The target was an NYN domain-containing protein from Planomonospora.

Target sequence: MRNLSQGRTVHLLDVENLVGAPRPALGEVVTMMRLYRRRVPAGGMDQYVAAVNHGAMLPVGLALAGIQLLVRSGRDGADEALREVIRLDHLHIRFERVVIGSGDGAFTDLADWLRGRGVQVVVVSRPGALSRRLRRTAGQVISLEPPLDLAA

Starting minibinder sequence: MSLEEKIKNAEEDDQEELANELLKELGIEAEFTENTSQEEAKKIVKEVQKKLKEKYGVETYAISLNPAGVLNAYLDVIDKGKVAEILKER

Predicted complex (target, then binder):
Amino acid sequence: MRNLSQGRTVHLLDVENLVGAPRPALGEVVTMMRLYRRRVPAGGMDQYVAAVNHGAMLPVGLALAGIQLLVRSGRDGADEALREVIRLDHLHIRFERVVIGSGDGAFTDLADWLRGRGVQVVVVSRPGALSRRLRRTAGQVISLEPPLDLAA
Amino acid sequence: MSLEEKIKNAEEDDQEELANELLKELGIEAEFTENTSQEEAKKIVKEVQKKLKEKYGVETYAISLNPAGVLNAYLDVIDKGKVAEILKER
Repeated sequence: MRNLSQGRTVHLLDVENLVGAPRPALGEVVTMMRLYRRRVPAGGMDQYVAAVNHGAMLPVGLALAGIQLLVRSGRDGADEALREVIRLDHLHIRFERVVIGSGDGAFTDLADWLRGRGVQVVVVSRPGALSRRLRRTAGQVISLEPPLDLAA
Repeated sequence: MSLEEKIKNAEEDDQEELANELLKELGIEAEFTENTSQEEAKKIVKEVQKKLKEKYGVETYAISLNPAGVLNAYLDVIDKGKVAEILKER
């Protein structure tokens, strides 16, 4: 009998964290996502959930085709929304790999929880923005660094 | 082959056709085309979310106003139904 999670990945994107701005403009989100897609291996069956605060909802929604949006306001609203998805949506049953698009140490306990249940946890973070606690629990870390061929 | 299986195996070029097949299966009298306006896409997505909630009892997140967003929402709803069945059988 086939395991529901086999070969499946979900990407949980904290867009403000990945961009490094509290209200990312459309162009910033597009640029970030272009780099994300170049650096982070993804299959055709991968699912994407992006979390944003209310002030960023429109530019992110326009920039990120095919991605589900969680809109949660407040200082840590996006972090909170993504952590709820990890716990409430049974990701450990549905996916063998979870990609956390945030360097925020607030994800450390949930990353550890997922790994304890056999899920591969990948963390994607801007250069120099990864919490030490989160790095220690992630199974793999991917840095969003511009490739040399994009430097002009 | 079921619609679910077709969607899981789909390439990007097939997403519009599959989304429109899903709309028909849900009983929605609209379709995505090259000329679909943002307002029309919003109406289609609202109808999809309504039909998925009626048929499967599962709320959807806000979805991108395009075929890919509709297909992702459908797979998410189907997944949650399968999880519920697995948990029931334990």

Every structure and outcome here came from a computer prediction of the interface, not from a measurement at the bench.

## Variant 1: position 62

We begin in a binder loop, with p.Ala62Asp. This variant was set against the starting design, and its predicted binding was found to be inferior. The swap replaced a methyl group with an acidic side chain, but neither design could be placed reliably on the target, so contacts could not explain the result. The starting design stayed.

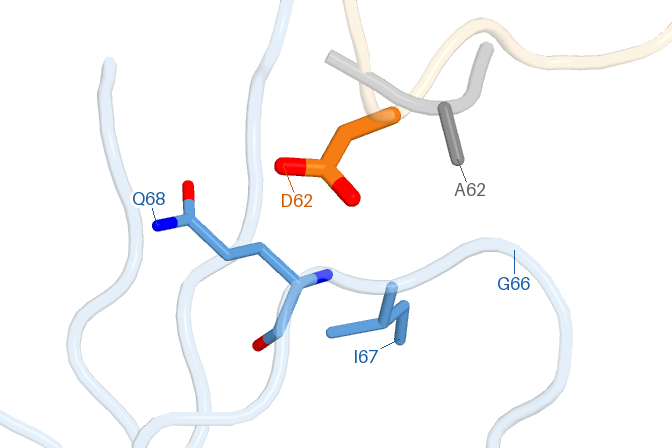
The p.Ala62Asp swap, with the old side chain in gray, the new one in orange, and target Gly66, Ile67 and Gln68 in blue. Only one of the repeated predictions is pictured each time, with dashes for its possible hydrogen bonds; the text goes by what most predictions agree on, which may be fewer bonds.

## Variant 2: positions 8, 68 and 70

Relative to the starting design, p.Lys8Arg, p.Ala68Lys and p.Val70Ile together seemed to favor complex formation in the prediction, and we now had an interface to look at.

In the binder's fourth helix, Lys68 hydrogen-bonded to the backbone of target Gly44 and Asp46 and lay against target Met45. Lysine suits such a loop, offering an amine to backbone carbonyls and a hydrocarbon stem to methionine. Binder Ile70 made no consistent contact, while binder Arg8, in the first helix, sat near a like charge, the target's own Arg8. Lys68 looked the likeliest contributor, though it was not tested alone. All three swaps were carried forward.

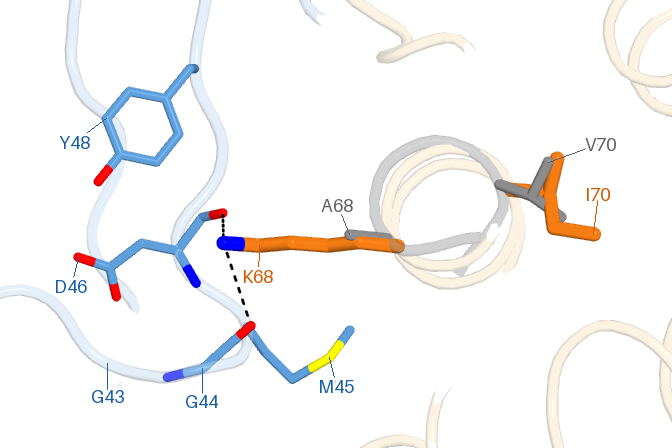
The p.Ala68Lys and p.Val70Ile swaps with target Gly44, Met45 and Asp46, the old binder overlaid on the new pose.

## Variant 3: positions 66, 76 and 83

The variant with p.Asn66Leu, p.Asp76Tyr and p.Val83Ala, set against the best design so far, was a weaker predicted binder and was dropped.

Consider what the binder's fourth helix had been doing. Asp76 had formed salt bridges with target Arg8 and Arg94 and a hydrogen bond to target Gln47, while Val83 had rested on target Ile93. The binder's loop residue Asn66 had only grazed target Gly66. The variant had no dependable placement. Tyrosine may have crowded a polar site, or alanine may have fallen short of its neighbor.

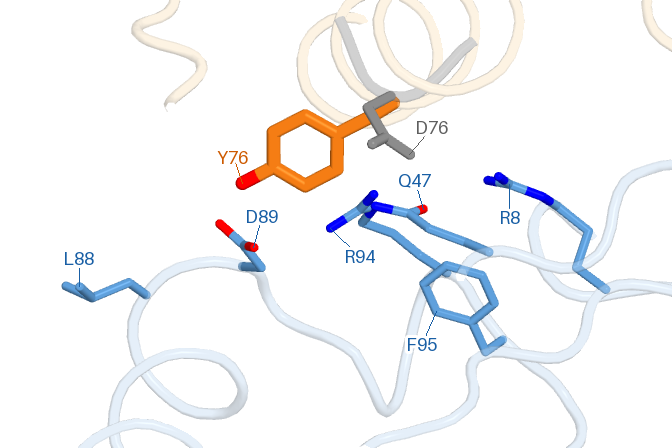
The p.Asp76Tyr swap, overlaid on the earlier pose, with target Arg8, Gln47 and Arg94.

## Variant 4: positions 38, 79 and 83

With p.Gln38Tyr, p.Asp79Met and p.Val83Phe, the modelled bond with the target was weaker than in the best design so far, and the binder's position became uncertain.

Methionine could not replace the salt bridge from binder Asp79 to target Arg8, and phenylalanine may have been too bulky beside target Ile93. Binder Gln38, in the third helix, had merely brushed target Gly61. The effects could not be separated, and none of the swaps was kept.

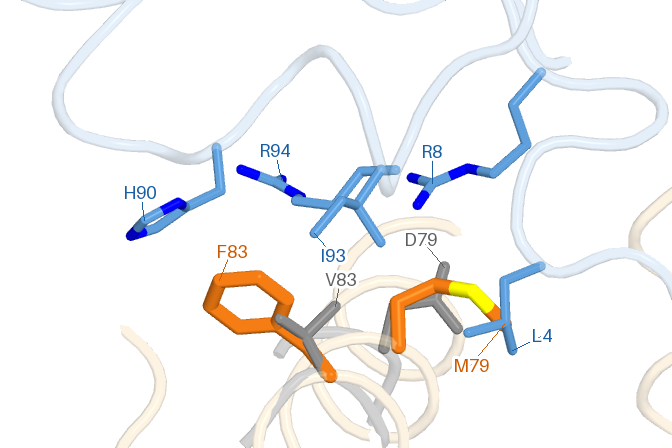
The p.Val83Phe and p.Asp79Met swaps with target Leu4, Arg8, His90, Ile93 and Arg94.

## Variant 5: position 80

Predicted binding under p.Lys80Arg was impaired. Binder Lys80 had made a salt bridge with target Asp89 while lying against the positively charged target Arg94. Arginine kept the charge, yet no clear complex emerged. Perhaps its broader guanidinium group was harder to accommodate beside another arginine. Lysine stayed.

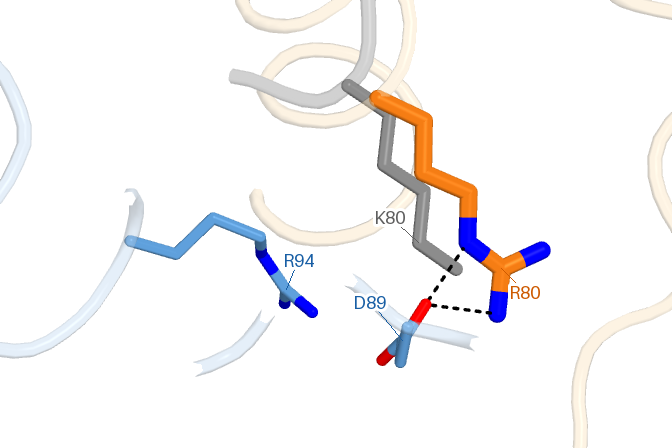
The p.Lys80Arg swap with target Asp89 and Arg94.

## Variant 6: position 76

The p.Asp76Gln variant was set against the best design so far, and its computed binding was found to be inferior. Binder Asp76 had engaged target Arg8, Gln47 and Arg94, whereas the glutamine variant could not be positioned with confidence. Notice that two things changed at once: the charge disappeared, and the side chain grew by one carbon. This swap alone could not tell us which mattered, and it was discarded.

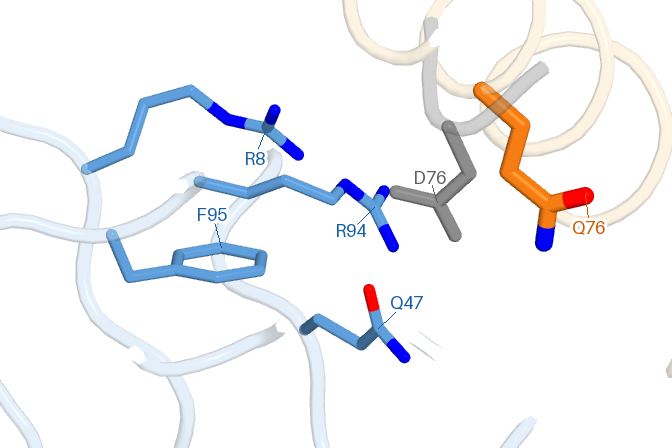
The p.Asp76Gln swap with target Arg8, Gln47, Arg94 and Phe95.

## Variant 7: positions 7, 10 and 63

Relative to the best design so far, p.Ile7Ala, p.Ala10Ser and p.Ile63Ser were together predicted to disfavor complex formation, and they were left behind.

Binder Ile7 and Ala10 had lightly touched target Met45, and binder Ile63 had hydrogen-bonded through its backbone to Gln68, on a target strand. Serine has the same backbone groups, so those bonds did not readily explain why the interface became ill-defined. All three swaps reduced hydrophobic character, which might have loosened the binder's own fold.

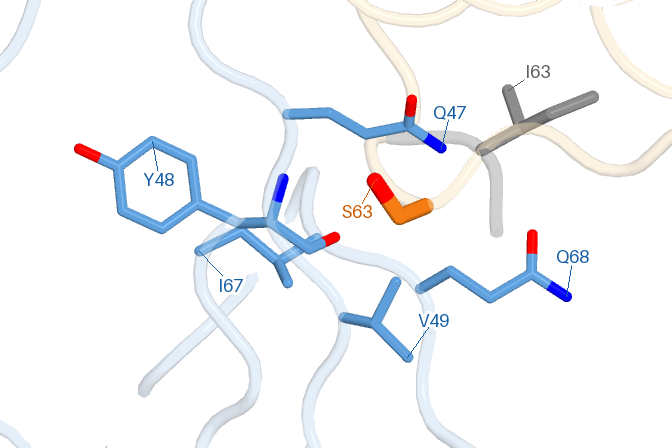
The p.Ile63Ser swap, overlaid on the earlier pose, with target Tyr48, Ile67 and Gln68.

## Variant 8: position 64

The p.Ser64Pro variant, set against the best design so far, was a stronger predicted binder. In its loop, binder Ser64 had touched target Gly66 and hydrogen-bonded to its backbone. Proline made no persistent target contact at this stage, so the contacts did not account for the gain. Its ring restricts the backbone and may have held the loop in a useful shape. Pro64 was carried forward.

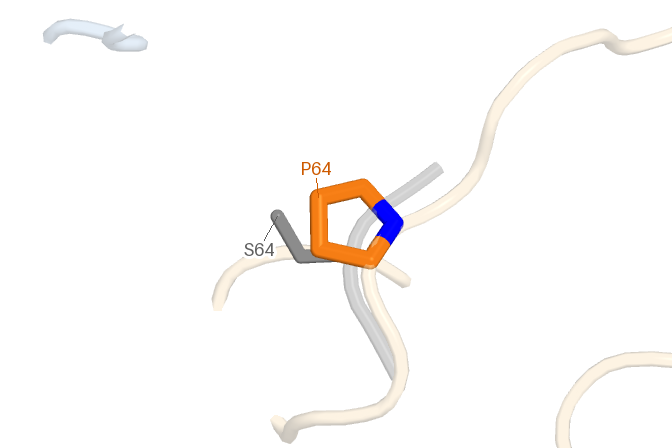
The p.Ser64Pro swap, the old binder overlaid on the new pose, with no target residue near enough to draw.

## Variant 9: position 72

In the p.Asn72Ala variant, the modelled bond with the target was far weaker than in the best design so far. From the fourth helix, binder Asn72 had hydrogen-bonded to target Arg8 and leaned on target Gln47. With alanine, no convincing arrangement remained. Alanine generally favors helices, but here the amide's reach and hydrogen bonding apparently mattered more. Asparagine stayed.

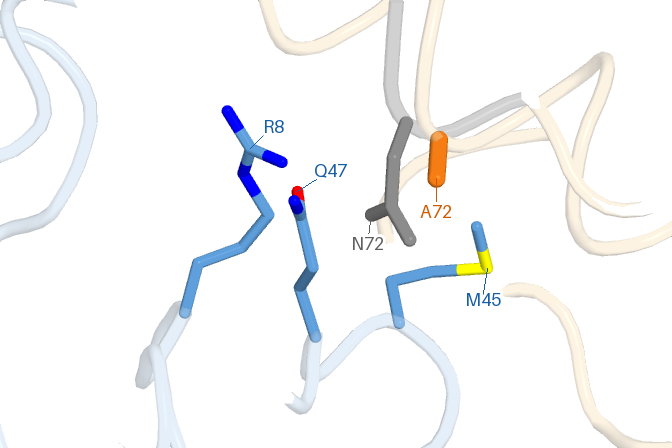
The p.Asn72Ala swap with target Arg8, Met45 and Gln47.

## Variant 10: positions 62, 75 and 83

Predicted binding under p.Ala62Gly, p.Leu75Glu and p.Val83Ile was improved, and all three were kept.

Binder Gly62 skimmed target Gln68, as alanine had. Binder Leu75 had rested against target Arg8, and its replacement, glutamate, brought an opposite charge near that arginine while only brushing it and target Met45 and Gln47. Binder Ile83, one carbon larger than valine, reached target His90 and Arg94 as well as Ile93.

Contacts shifted elsewhere too. Binder Arg8 gained a hydrogen bond to the backbone of target Asn3, binder Asp79 a salt bridge with target Arg94, and binder Lys82 a contact with target Leu4. Meanwhile, binder Asp76 lost its salt bridge with target Arg8, and binder Lys80 stopped leaning on target Arg94. The binder may have settled into a better fit, but no single swap could take the credit.

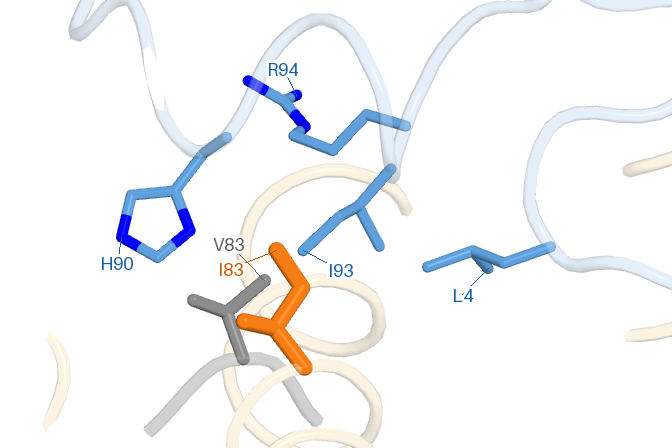
The p.Val83Ile swap with target Leu4, His90, Ile93 and Arg94, the old binder overlaid on the new pose.

## Variant 11: position 72

The p.Asn72Pro variant was set against the best design so far, and its predicted binding was found to be far inferior. Binder Asn72 had still been resting on target Gln47, and with proline the complex was no longer well defined. Unlike position 64, this site lay within a helix, where proline's ring and missing backbone hydrogen probably added distortion to the loss of the amide. The swap was rejected.

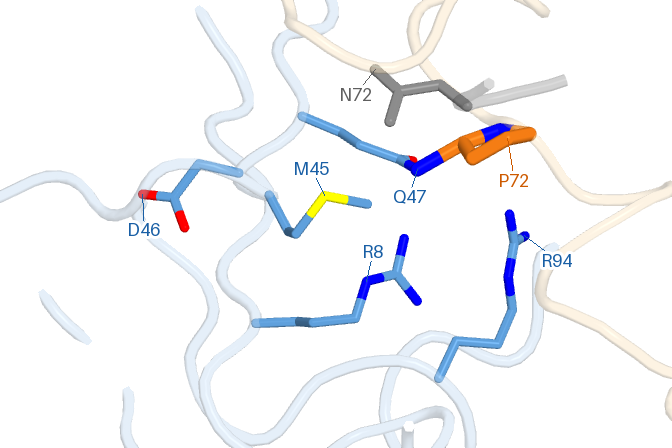
The p.Asn72Pro swap with target Arg8, Met45 and Gln47.

## Variant 12: position 8

Relative to the best design so far, p.Arg8Lys seemed to strongly disfavor complex formation in the prediction. By now, binder Arg8 had been hydrogen-bonding to the backbone of target Asn3, Leu4 and Gln6. Going back to lysine kept the charge but left no reliable binding geometry. The likely lesson was that arginine's wide, flat guanidinium could span carbonyls that a single amine could not. Arginine stayed.

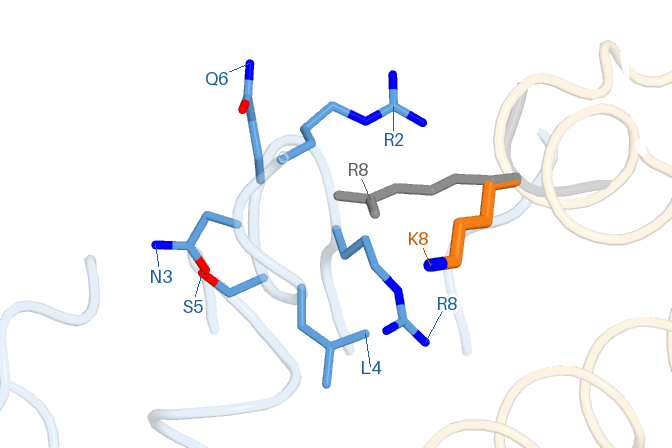
The p.Arg8Lys swap, overlaid on the earlier pose, with target Asn3, Leu4 and Gln6.

## Variant 13: positions 76, 79 and 82

The variant with p.Asp76His, p.Asp79Arg and p.Lys82Ala, set against the best design so far, was a far weaker predicted binder and was discarded.

Binder Asp76 had bonded to target Gln47 and Arg94, binder Asp79 had bridged target Arg8 and Arg94, and binder Lys82 had lain against target Leu4. The variant found no settled position. Placing an arginine between the target's arginines plausibly caused repulsion, although the other swaps may have contributed.

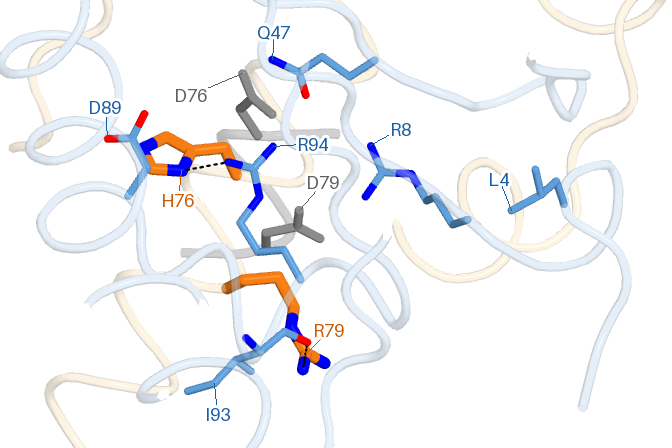
The p.Asp79Arg and p.Asp76His swaps with target Leu4, Arg8, Gln47 and Arg94.

## Variant 14: positions 8, 71 and 79

With p.Arg8Lys, p.Leu71Asn and p.Asp79Met, the computed bond with the target was far weaker than in the best design so far, and no trustworthy interface appeared.

The binder gave up the arginine that had held the target's backbone, the leucine against target Met45, and the aspartate paired with target Arg8 and Arg94. Because p.Arg8Lys had been very costly alone, we learned little about the other two swaps. None was kept.

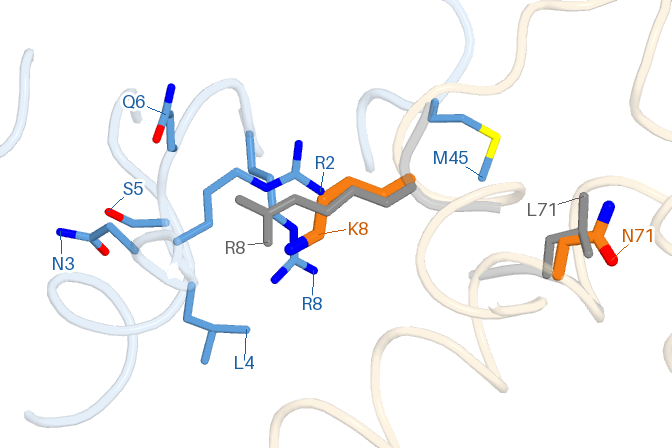
The p.Arg8Lys and p.Leu71Asn swaps, overlaid on the earlier pose, with target Asn3, Leu4, Gln6 and Met45.

## Variant 15: position 12

Predicted binding under p.Glu12Gln was severely impaired. Binder Glu12, in the second helix, had made only glancing contact with target Gly44, too little to explain why the whole placement became doubtful. Its charge may have helped organize the binder itself, but that was only a guess. Glutamate stayed.

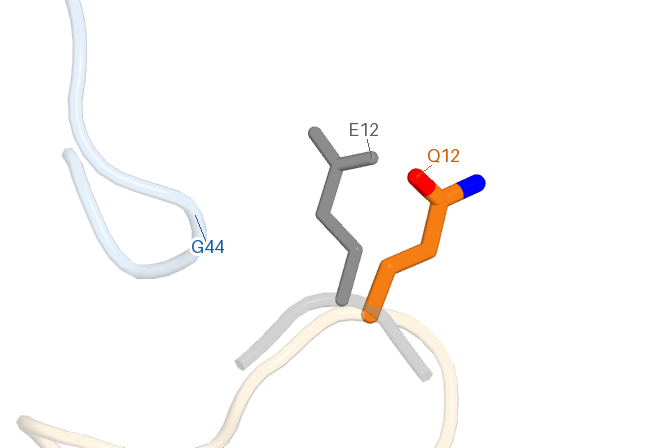
The p.Glu12Gln swap, overlaid on the earlier pose, with target Gly44.

## Variant 16: positions 8, 68 and 72

The variant with p.Arg8Lys, p.Lys68Asp and p.Asn72Ala was set against the best design so far, and its modelled binding was found to be far inferior.

Binder Lys68 had hydrogen-bonded to the backbone of target Gly44 and Asp46, a role that a short, negative aspartate is poorly equipped to fill. The other swaps removed side chains that had contacted target Asn3, Leu4, Gln6 and Gln47, and each had already hurt alone, so Asp68's share was unknown. The variant gave no credible complex and was dropped.

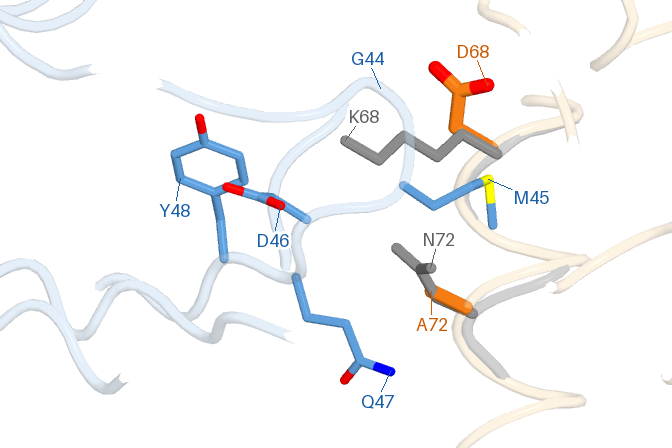
The p.Lys68Asp and p.Asn72Ala swaps, overlaid on the earlier pose, with target Gly44, Met45, Asp46 and Gln47.

## Variant 17: position 76

Relative to the best design so far, p.Asp76Asn was predicted to favor complex formation, and it was kept.

Binder Asn76 retained the hydrogen bond to target Gln47 and replaced the salt bridge to target Arg94 with a hydrogen bond. Charge was therefore dispensable here, perhaps because binder Asp79 now paired with that arginine. Asparagine matches aspartate's length, which suggested that glutamine had been too long, though that swap was tried in an earlier design.

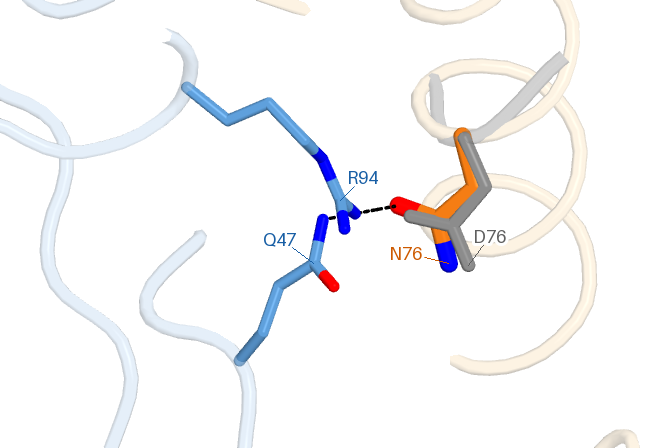
The p.Asp76Asn swap with target Gln47 and Arg94.

## The resulting design

Variant 17 was the overall best, with a confidently modelled interface and far better predicted binding than the start. It carried p.Lys8Arg, p.Ala62Gly, p.Ser64Pro, p.Ala68Lys, p.Val70Ile, p.Leu75Glu, p.Asp76Asn and p.Val83Ile.

Final sequence: MSLEEKIRNAEEDDQEELANELLKELGIEAEFTENTSQEEAKKIVKEVQKKLKEKYGVETYGIPLNPKGILNAYENVIDKGKIAEILKER

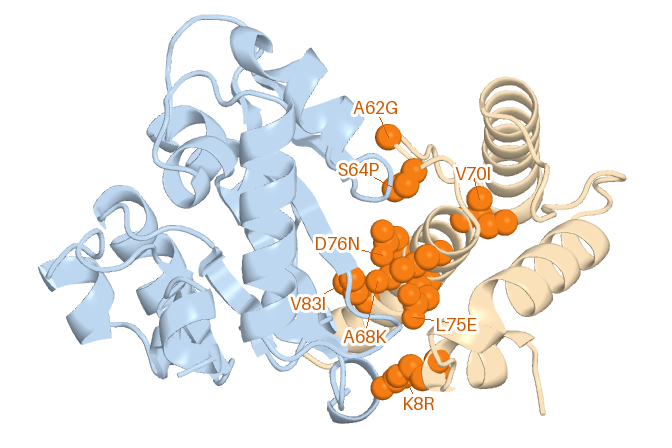
The final complex, with the target in pale blue, the binder in pale orange, and side chains that differ from the start as orange spheres.

So what did this target want? At its exposed backbone, the predictions favored long hydrogen-bond donors: binder Arg8 for target Asn3, Leu4 and Gln6, and binder Lys68 for target Gly44 and Asp46. They also favored close packing, with binder Ala10, Gln15, Lys68 and Leu71 around target Met45, and a rigid binder Pro64, which ended up against target Gly66 and Ile67.

Along the binder's fourth helix, they favored polar side chains, Asn72, Glu75 and Asn76, around target Gln47, followed by an acidic Asp79 between target Arg8 and Arg94. Farther along, binder Lys82 met target Leu4, and a medium-sized, branched Ile83 fitted against target His90, Ile93 and Arg94.

As for what to avoid in the binder, single swaps argued against lysine at 8, glutamine at 12 or 76, aspartate at 62, alanine or proline at 72, and arginine at 80. Combined swaps argued, less firmly, against losing the acid at 79, putting a ring at 76, or using alanine or phenylalanine at 83. Matching charge was not enough, and the predictions appeared to favor side chains whose length and hydrogen-bonding geometry also suited the site.